# Substitutions in a nanobody against a cubilin CUB domain

The target was a CUB domain of human cubilin, the receptor involved in intestinal uptake of vitamin B12. The site lay across several β-strands and their adjoining loops. No affinities were measured here, and every structure and binding outcome is a computed prediction.

Target sequence: CGGFLRTGDAPVFLFSPGWPDSYSNRVDCTWLIQAPDSTVELNILSLDIESHRTCAYDSLVIRDGDNNLAQQLAVLCGREIPGPIRSTGEYMFIRFTSDSSVTRAGFNASFHKS

Starting nanobody (VHH): EVQLLESGGGEVQPGGSLRLSCAASGFTLSTYPMSWYRQAPGKQREWVSIILIDGTTVYAESVKGRFTISRDNAKNTLYLQMSSLRAEDTAVYYCARHTYEGGRLNLDDDNAYWGQGTLVTVKP

Numbering is sequential along each chain, without an antibody scheme. At the start, the nanobody's CDR2 lay against cubilin's Phe13, Trp19 and Leu45, while CDR3 ran alongside a strand, making backbone hydrogen bonds with cubilin's Phe13 and Phe15. Each round altered the template, meaning the best nanobody so far, and was judged against it. Substitutions were carried forward only when they came out ahead.

Round 1. Valine in place of Asp108 left predicted affinity about the same. This CDR3 aspartate had only grazed cubilin's Gly8, Asp9 and Ala10, and valine just reached Ala10, so there was apparently little to gain or lose.

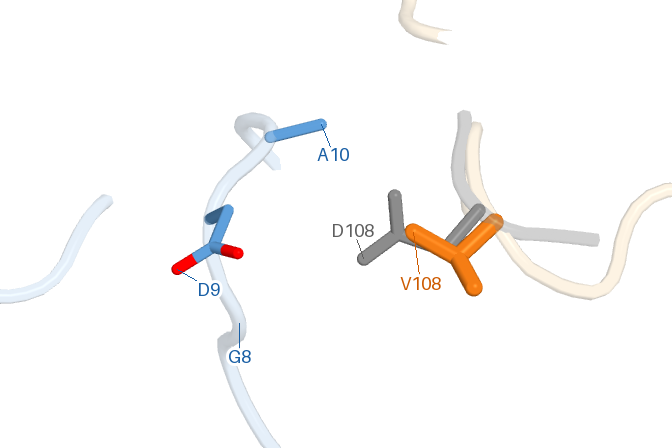
Valine (orange) in place of Asp108 (gray), with cubilin's Gly8, Asp9 and Ala10 in blue. Dashes in these pictures mark polar contacts in a single prediction; the description keeps to bonds found in a majority of the models.

Round 2. Tryptophan in place of Ile53 was predicted to impair binding. The isoleucine, in CDR2, had made glancing contact with cubilin's Pro20. The variant could not be placed reliably, so poor accommodation of the bulky indole was only a possible explanation.

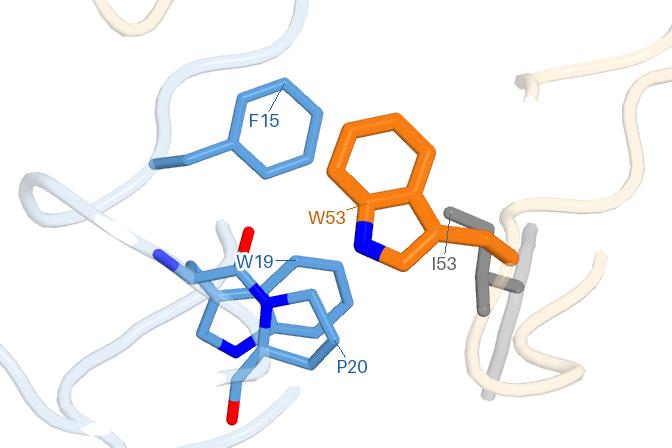
Tryptophan in place of Ile53, with cubilin's Phe15, Trp19 and Pro20.

Round 3. Threonine in place of Asn106 came out level in the prediction. Both small polar side chains rested against cubilin's Val12, preserving this CDR3 contact.

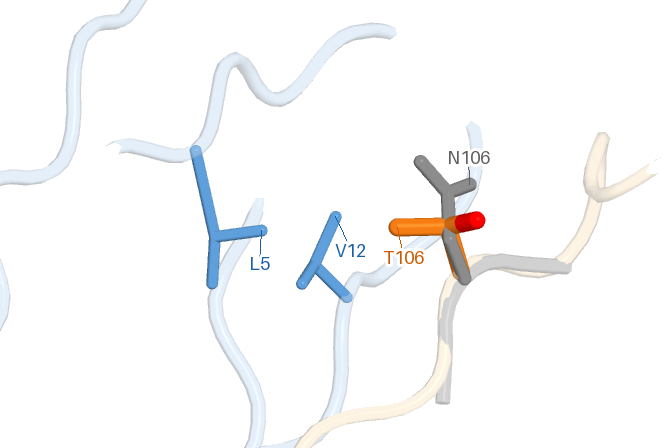
Threonine in place of Asn106, with cubilin's Leu5 and Val12.

Round 4. With tyrosine in place of Leu105, predicted affinity was far lower. This CDR3 leucine had nestled against cubilin's Phe13 and Phe15 while its backbone hydrogen-bonded to that of Phe13. No dependable arrangement emerged for the variant, perhaps because a large, rigid ring could not fit with the backbones paired.

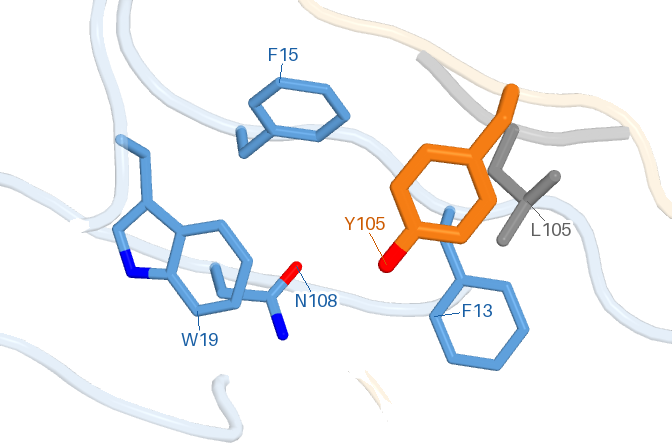
Tyrosine in place of Leu105, with cubilin's Phe13, Phe15 and Trp19.

Round 5. Glutamate in place of Asp54, isoleucine in place of Leu107 and asparagine in place of Asp108 together came out behind in the prediction. In the template, Asp54 of CDR2 had contacted cubilin's Trp19, Leu107 of CDR3 had covered cubilin's Ala10, Pro11 and Phe13, and Asp108 had been peripheral. The variant's placement was uncertain, and no single substitution could be blamed.

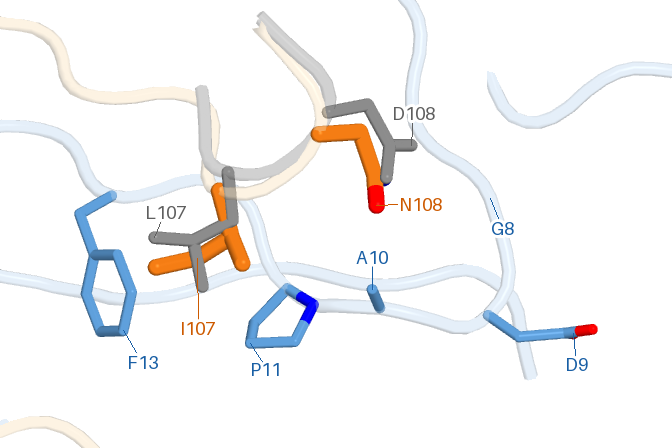
Isoleucine in place of Leu107 and asparagine in place of Asp108, with cubilin's Gly8 to Pro11 and Phe13.

Round 6. Arginine in place of Leu52 was predicted to impair binding severely. The leucine, with its CDR2 neighbours Ile50 and Val58, had formed a hydrophobic patch against cubilin's Phe13. The variant had no convincing binding mode, and a long, charged side chain probably suited that patch poorly.

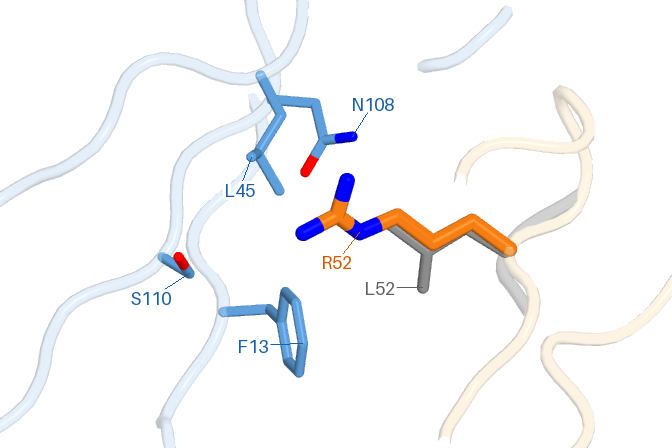
Arginine in place of Leu52, laid onto the earlier design's pose, with cubilin's Phe13, Leu45, Asn108 and Ser110.

Round 7. Aspartate in place of Leu52 fell far behind in the prediction. Where leucine had met cubilin's Phe13, there was again no trustworthy model of the new contacts. Since opposite charges of different sizes both fared badly, the likely cost was burying a charge where a nonpolar contact had been.

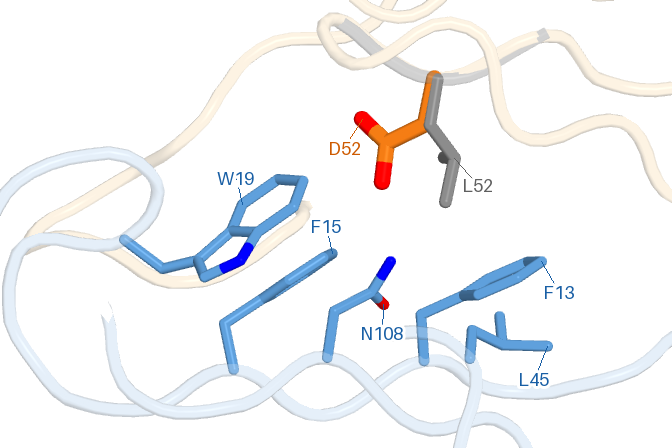
Aspartate in place of Leu52, laid onto the earlier design's pose, with cubilin's Phe13, Phe15, Trp19 and Leu45.

Round 8. Arginine in place of Tyr100 made no appreciable difference to predicted affinity. The CDR3 tyrosine had leaned on cubilin's Phe15 and Trp19, whereas arginine found no consistent partner. This suggested that the tyrosine's contacts had contributed little overall.

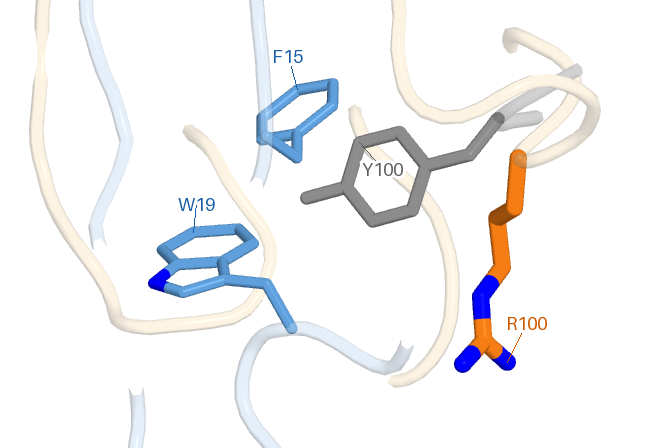
Arginine in place of Tyr100, with cubilin's Phe15 and Trp19.

Round 9. Isoleucine in place of Tyr100 was predicted to improve binding, and the variant became the template. Isoleucine met the same rings, cubilin's Phe15 and Trp19, although the nanobody's Leu107 lost contact with cubilin's Pro11. A compact aliphatic group may have fitted this aromatic surface better than either tyrosine or arginine.

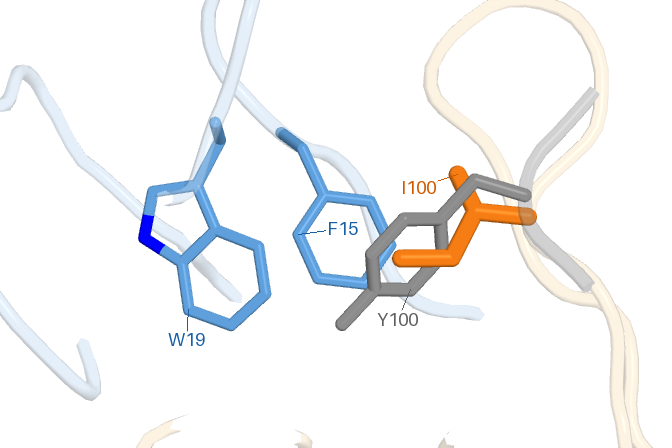
Isoleucine in place of Tyr100, with cubilin's Phe15 and Trp19.

Round 10. With arginine in place of Asn106, predicted affinity was much lower. Asparagine had touched cubilin's Val12, but arginine made no lasting contact. Its neighbours suffered too: Leu105 lost its backbone hydrogen bond with cubilin's Phe13, and Leu107 left cubilin's Ala10 and Phe13. This stretch of CDR3 appeared to have peeled away.

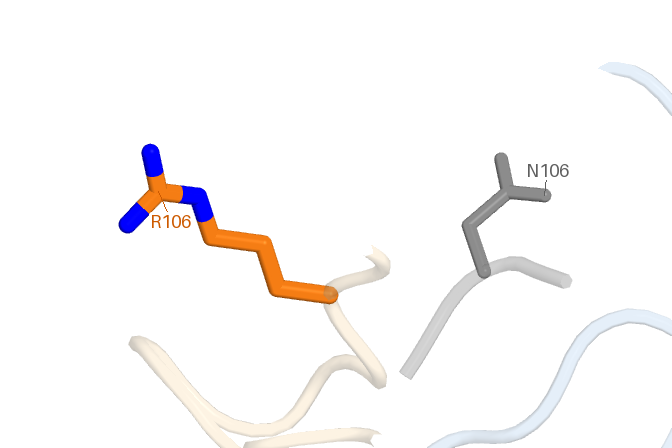
Arginine in place of Asn106, with the old binder laid onto the new pose and no cubilin residue close enough to draw.

Round 11. Asparagine in place of both Asp54 and Thr56, with tyrosine in place of Arg104, came out ahead in the prediction, and all three entered the template. Each position kept its partner: in CDR2, Asn54 met cubilin's Trp19 and Asn56 its Leu45, while in CDR3, Tyr104 met its Leu5. The nanobody's Leu105 lost its packing against cubilin's Phe13. Removing charges beside hydrophobic residues may have helped, but the individual contributions could not be separated.

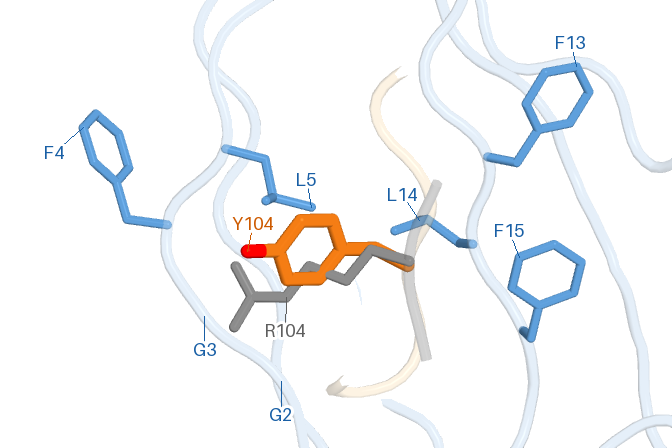
Tyrosine in place of Arg104, with cubilin's Gly2 to Leu5 and Phe13 to Phe15.

Round 12. Tyrosine in place of Gly103 left predicted binding essentially unchanged. It kept this CDR3 position's backbone hydrogen bond with cubilin's Phe15 and added contacts with cubilin's Cys1, Pro17 and Trp31. However, the nanobody's Asp108 lost the hydrogen bonds it had by then formed to the backbone of cubilin's Asp9 and Ala10, possibly offsetting the gain.

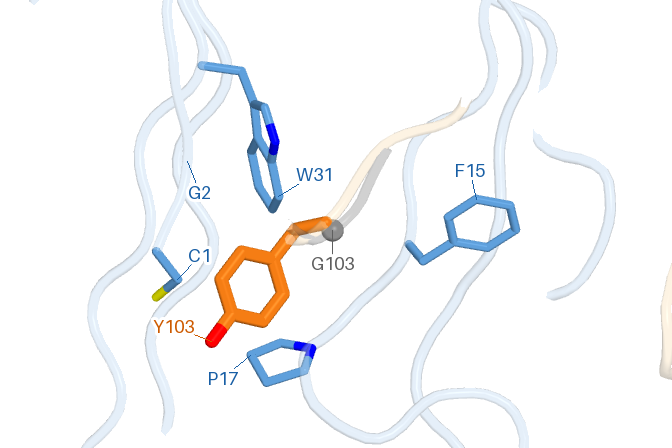
Tyrosine in place of Gly103, with cubilin's Cys1, Phe15, Pro17 and Trp31.

Round 13. With arginine in place of Asn106 on the current template, predicted affinity was higher, and the substitution was kept. Arginine retained the contact with cubilin's Val12 and hydrogen-bonded to the backbone of cubilin's Arg6, a plausible benefit of its long reach. The nanobody's Trp47 lost contact with cubilin's Ala10, and Asp108 gave up its hydrogen bonds to cubilin's Asp9 and Ala10. Only the three substitutions of round 11 distinguished this variant from that of round 10, so one or more of them evidently made arginine favorable, though the contacts did not show how.

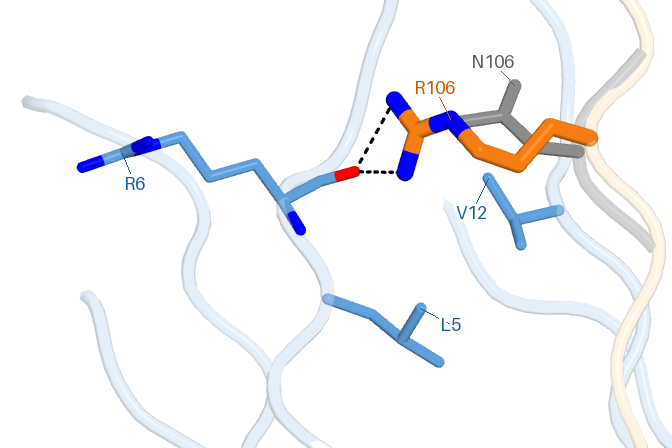
Arginine in place of Asn106, with cubilin's Leu5, Arg6 and Val12.

Round 14. Asparagine in place of Asp110 was predicted to neither improve nor impair binding. Neither residue at this CDR3 position engaged cubilin consistently.

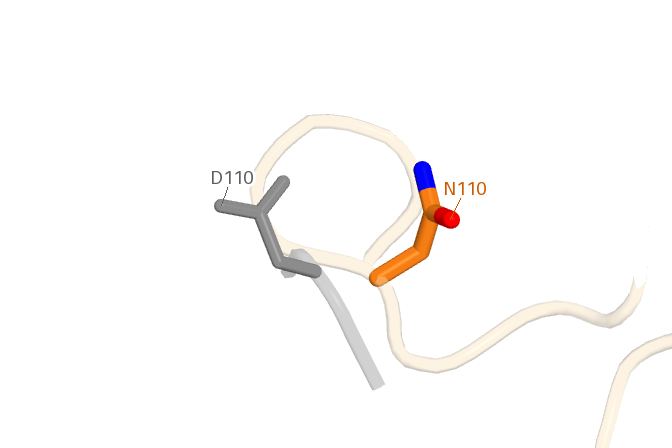
Asparagine in place of Asp110, with no cubilin residue close enough to draw.

Round 15. Aspartate in place of Asn56, histidine in place of Gly102 and tyrosine in place of Leu105 came out far behind in the prediction. Asn56 had contacted cubilin's Leu45, Gly102 in CDR3 had lacked a regular partner, and Leu105 had held cubilin's Phe13 and Phe15. The new complex was too uncertain to interpret. Tyr105 was the natural suspect after round 4, although the other two may have contributed.

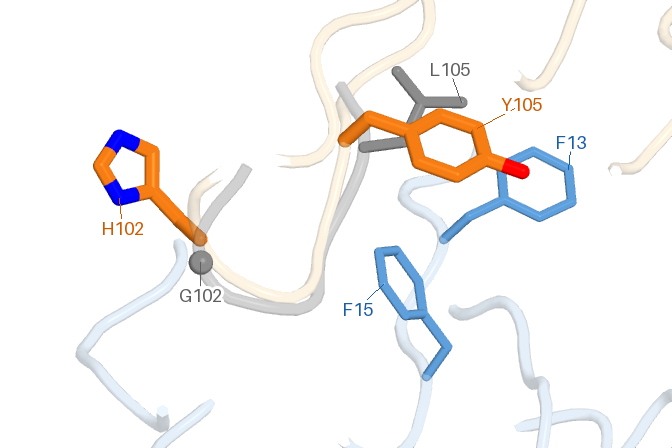
Tyrosine in place of Leu105 and histidine in place of Gly102, with cubilin's Phe13 and Phe15.

Round 16. Valine in place of Gly103 lowered predicted affinity. It kept the backbone hydrogen bond with cubilin's Phe15 and added packing against cubilin's Phe15, Pro17 and Trp31. Elsewhere, Asn56 gained a hydrogen bond to cubilin's Asn108, and Tyr104 bonded to the backbone of cubilin's Gly2 and touched its Leu14. Against this, Arg106 lost its bond to cubilin's Arg6. Since tyrosine had been tolerated here, size alone was an unlikely cause, and valine's β-branching may instead have strained the loop.

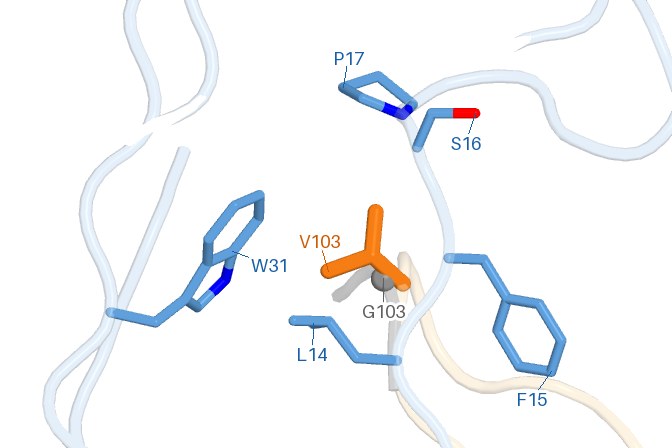
Valine in place of Gly103, with cubilin's Leu14 to Pro17 and Trp31.

The best design was that of round 13, carrying Asn54, Asn56, Ile100, Tyr104 and Arg106. Its predicted affinity was far higher than the starting nanobody's, and its interface was modelled with confidence.

Final nanobody: EVQLLESGGGEVQPGGSLRLSCAASGFTLSTYPMSWYRQAPGKQREWVSIILINGNTVYAESVKGRFTISRDNAKNTLYLQMSSLRAEDTAVYYCARHTIEGGYLRLDDDNAYWGQGTLVTVKP

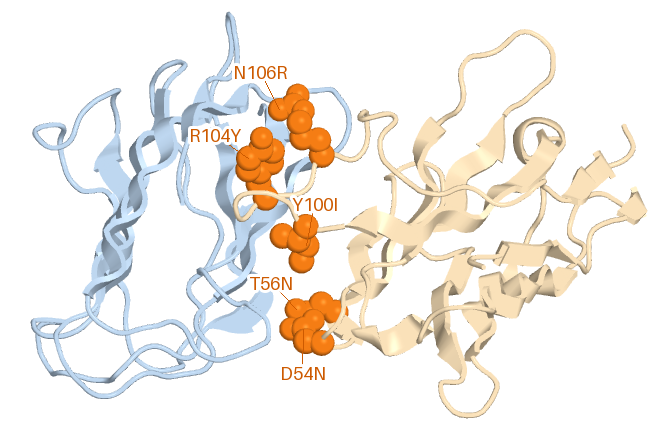
The whole final complex, with cubilin pale blue, the nanobody pale orange and the side chains that differ from the start as orange spheres.

Overall, the predictions favored aliphatic side chains against cubilin's aromatic surface. The nanobody's Ile50, Leu52, Val58, Leu105 and Leu107 gathered around cubilin's Phe13, while Ile100 met cubilin's Phe15 and Trp19, and Ile53 its Trp19 and Pro20. Backbone hydrogen bonds from Gly103 and Leu105 held CDR3 along the target strand. Around this core, the predictions favored the neutral trio of Asn54, Asn56 and Tyr104 as a set, and favored Arg106 only once that set was present. They disfavored charge at nanobody position 52, tryptophan at 53, valine at 103 and tyrosine at 105, and extra contacts alone did not ensure higher predicted affinity.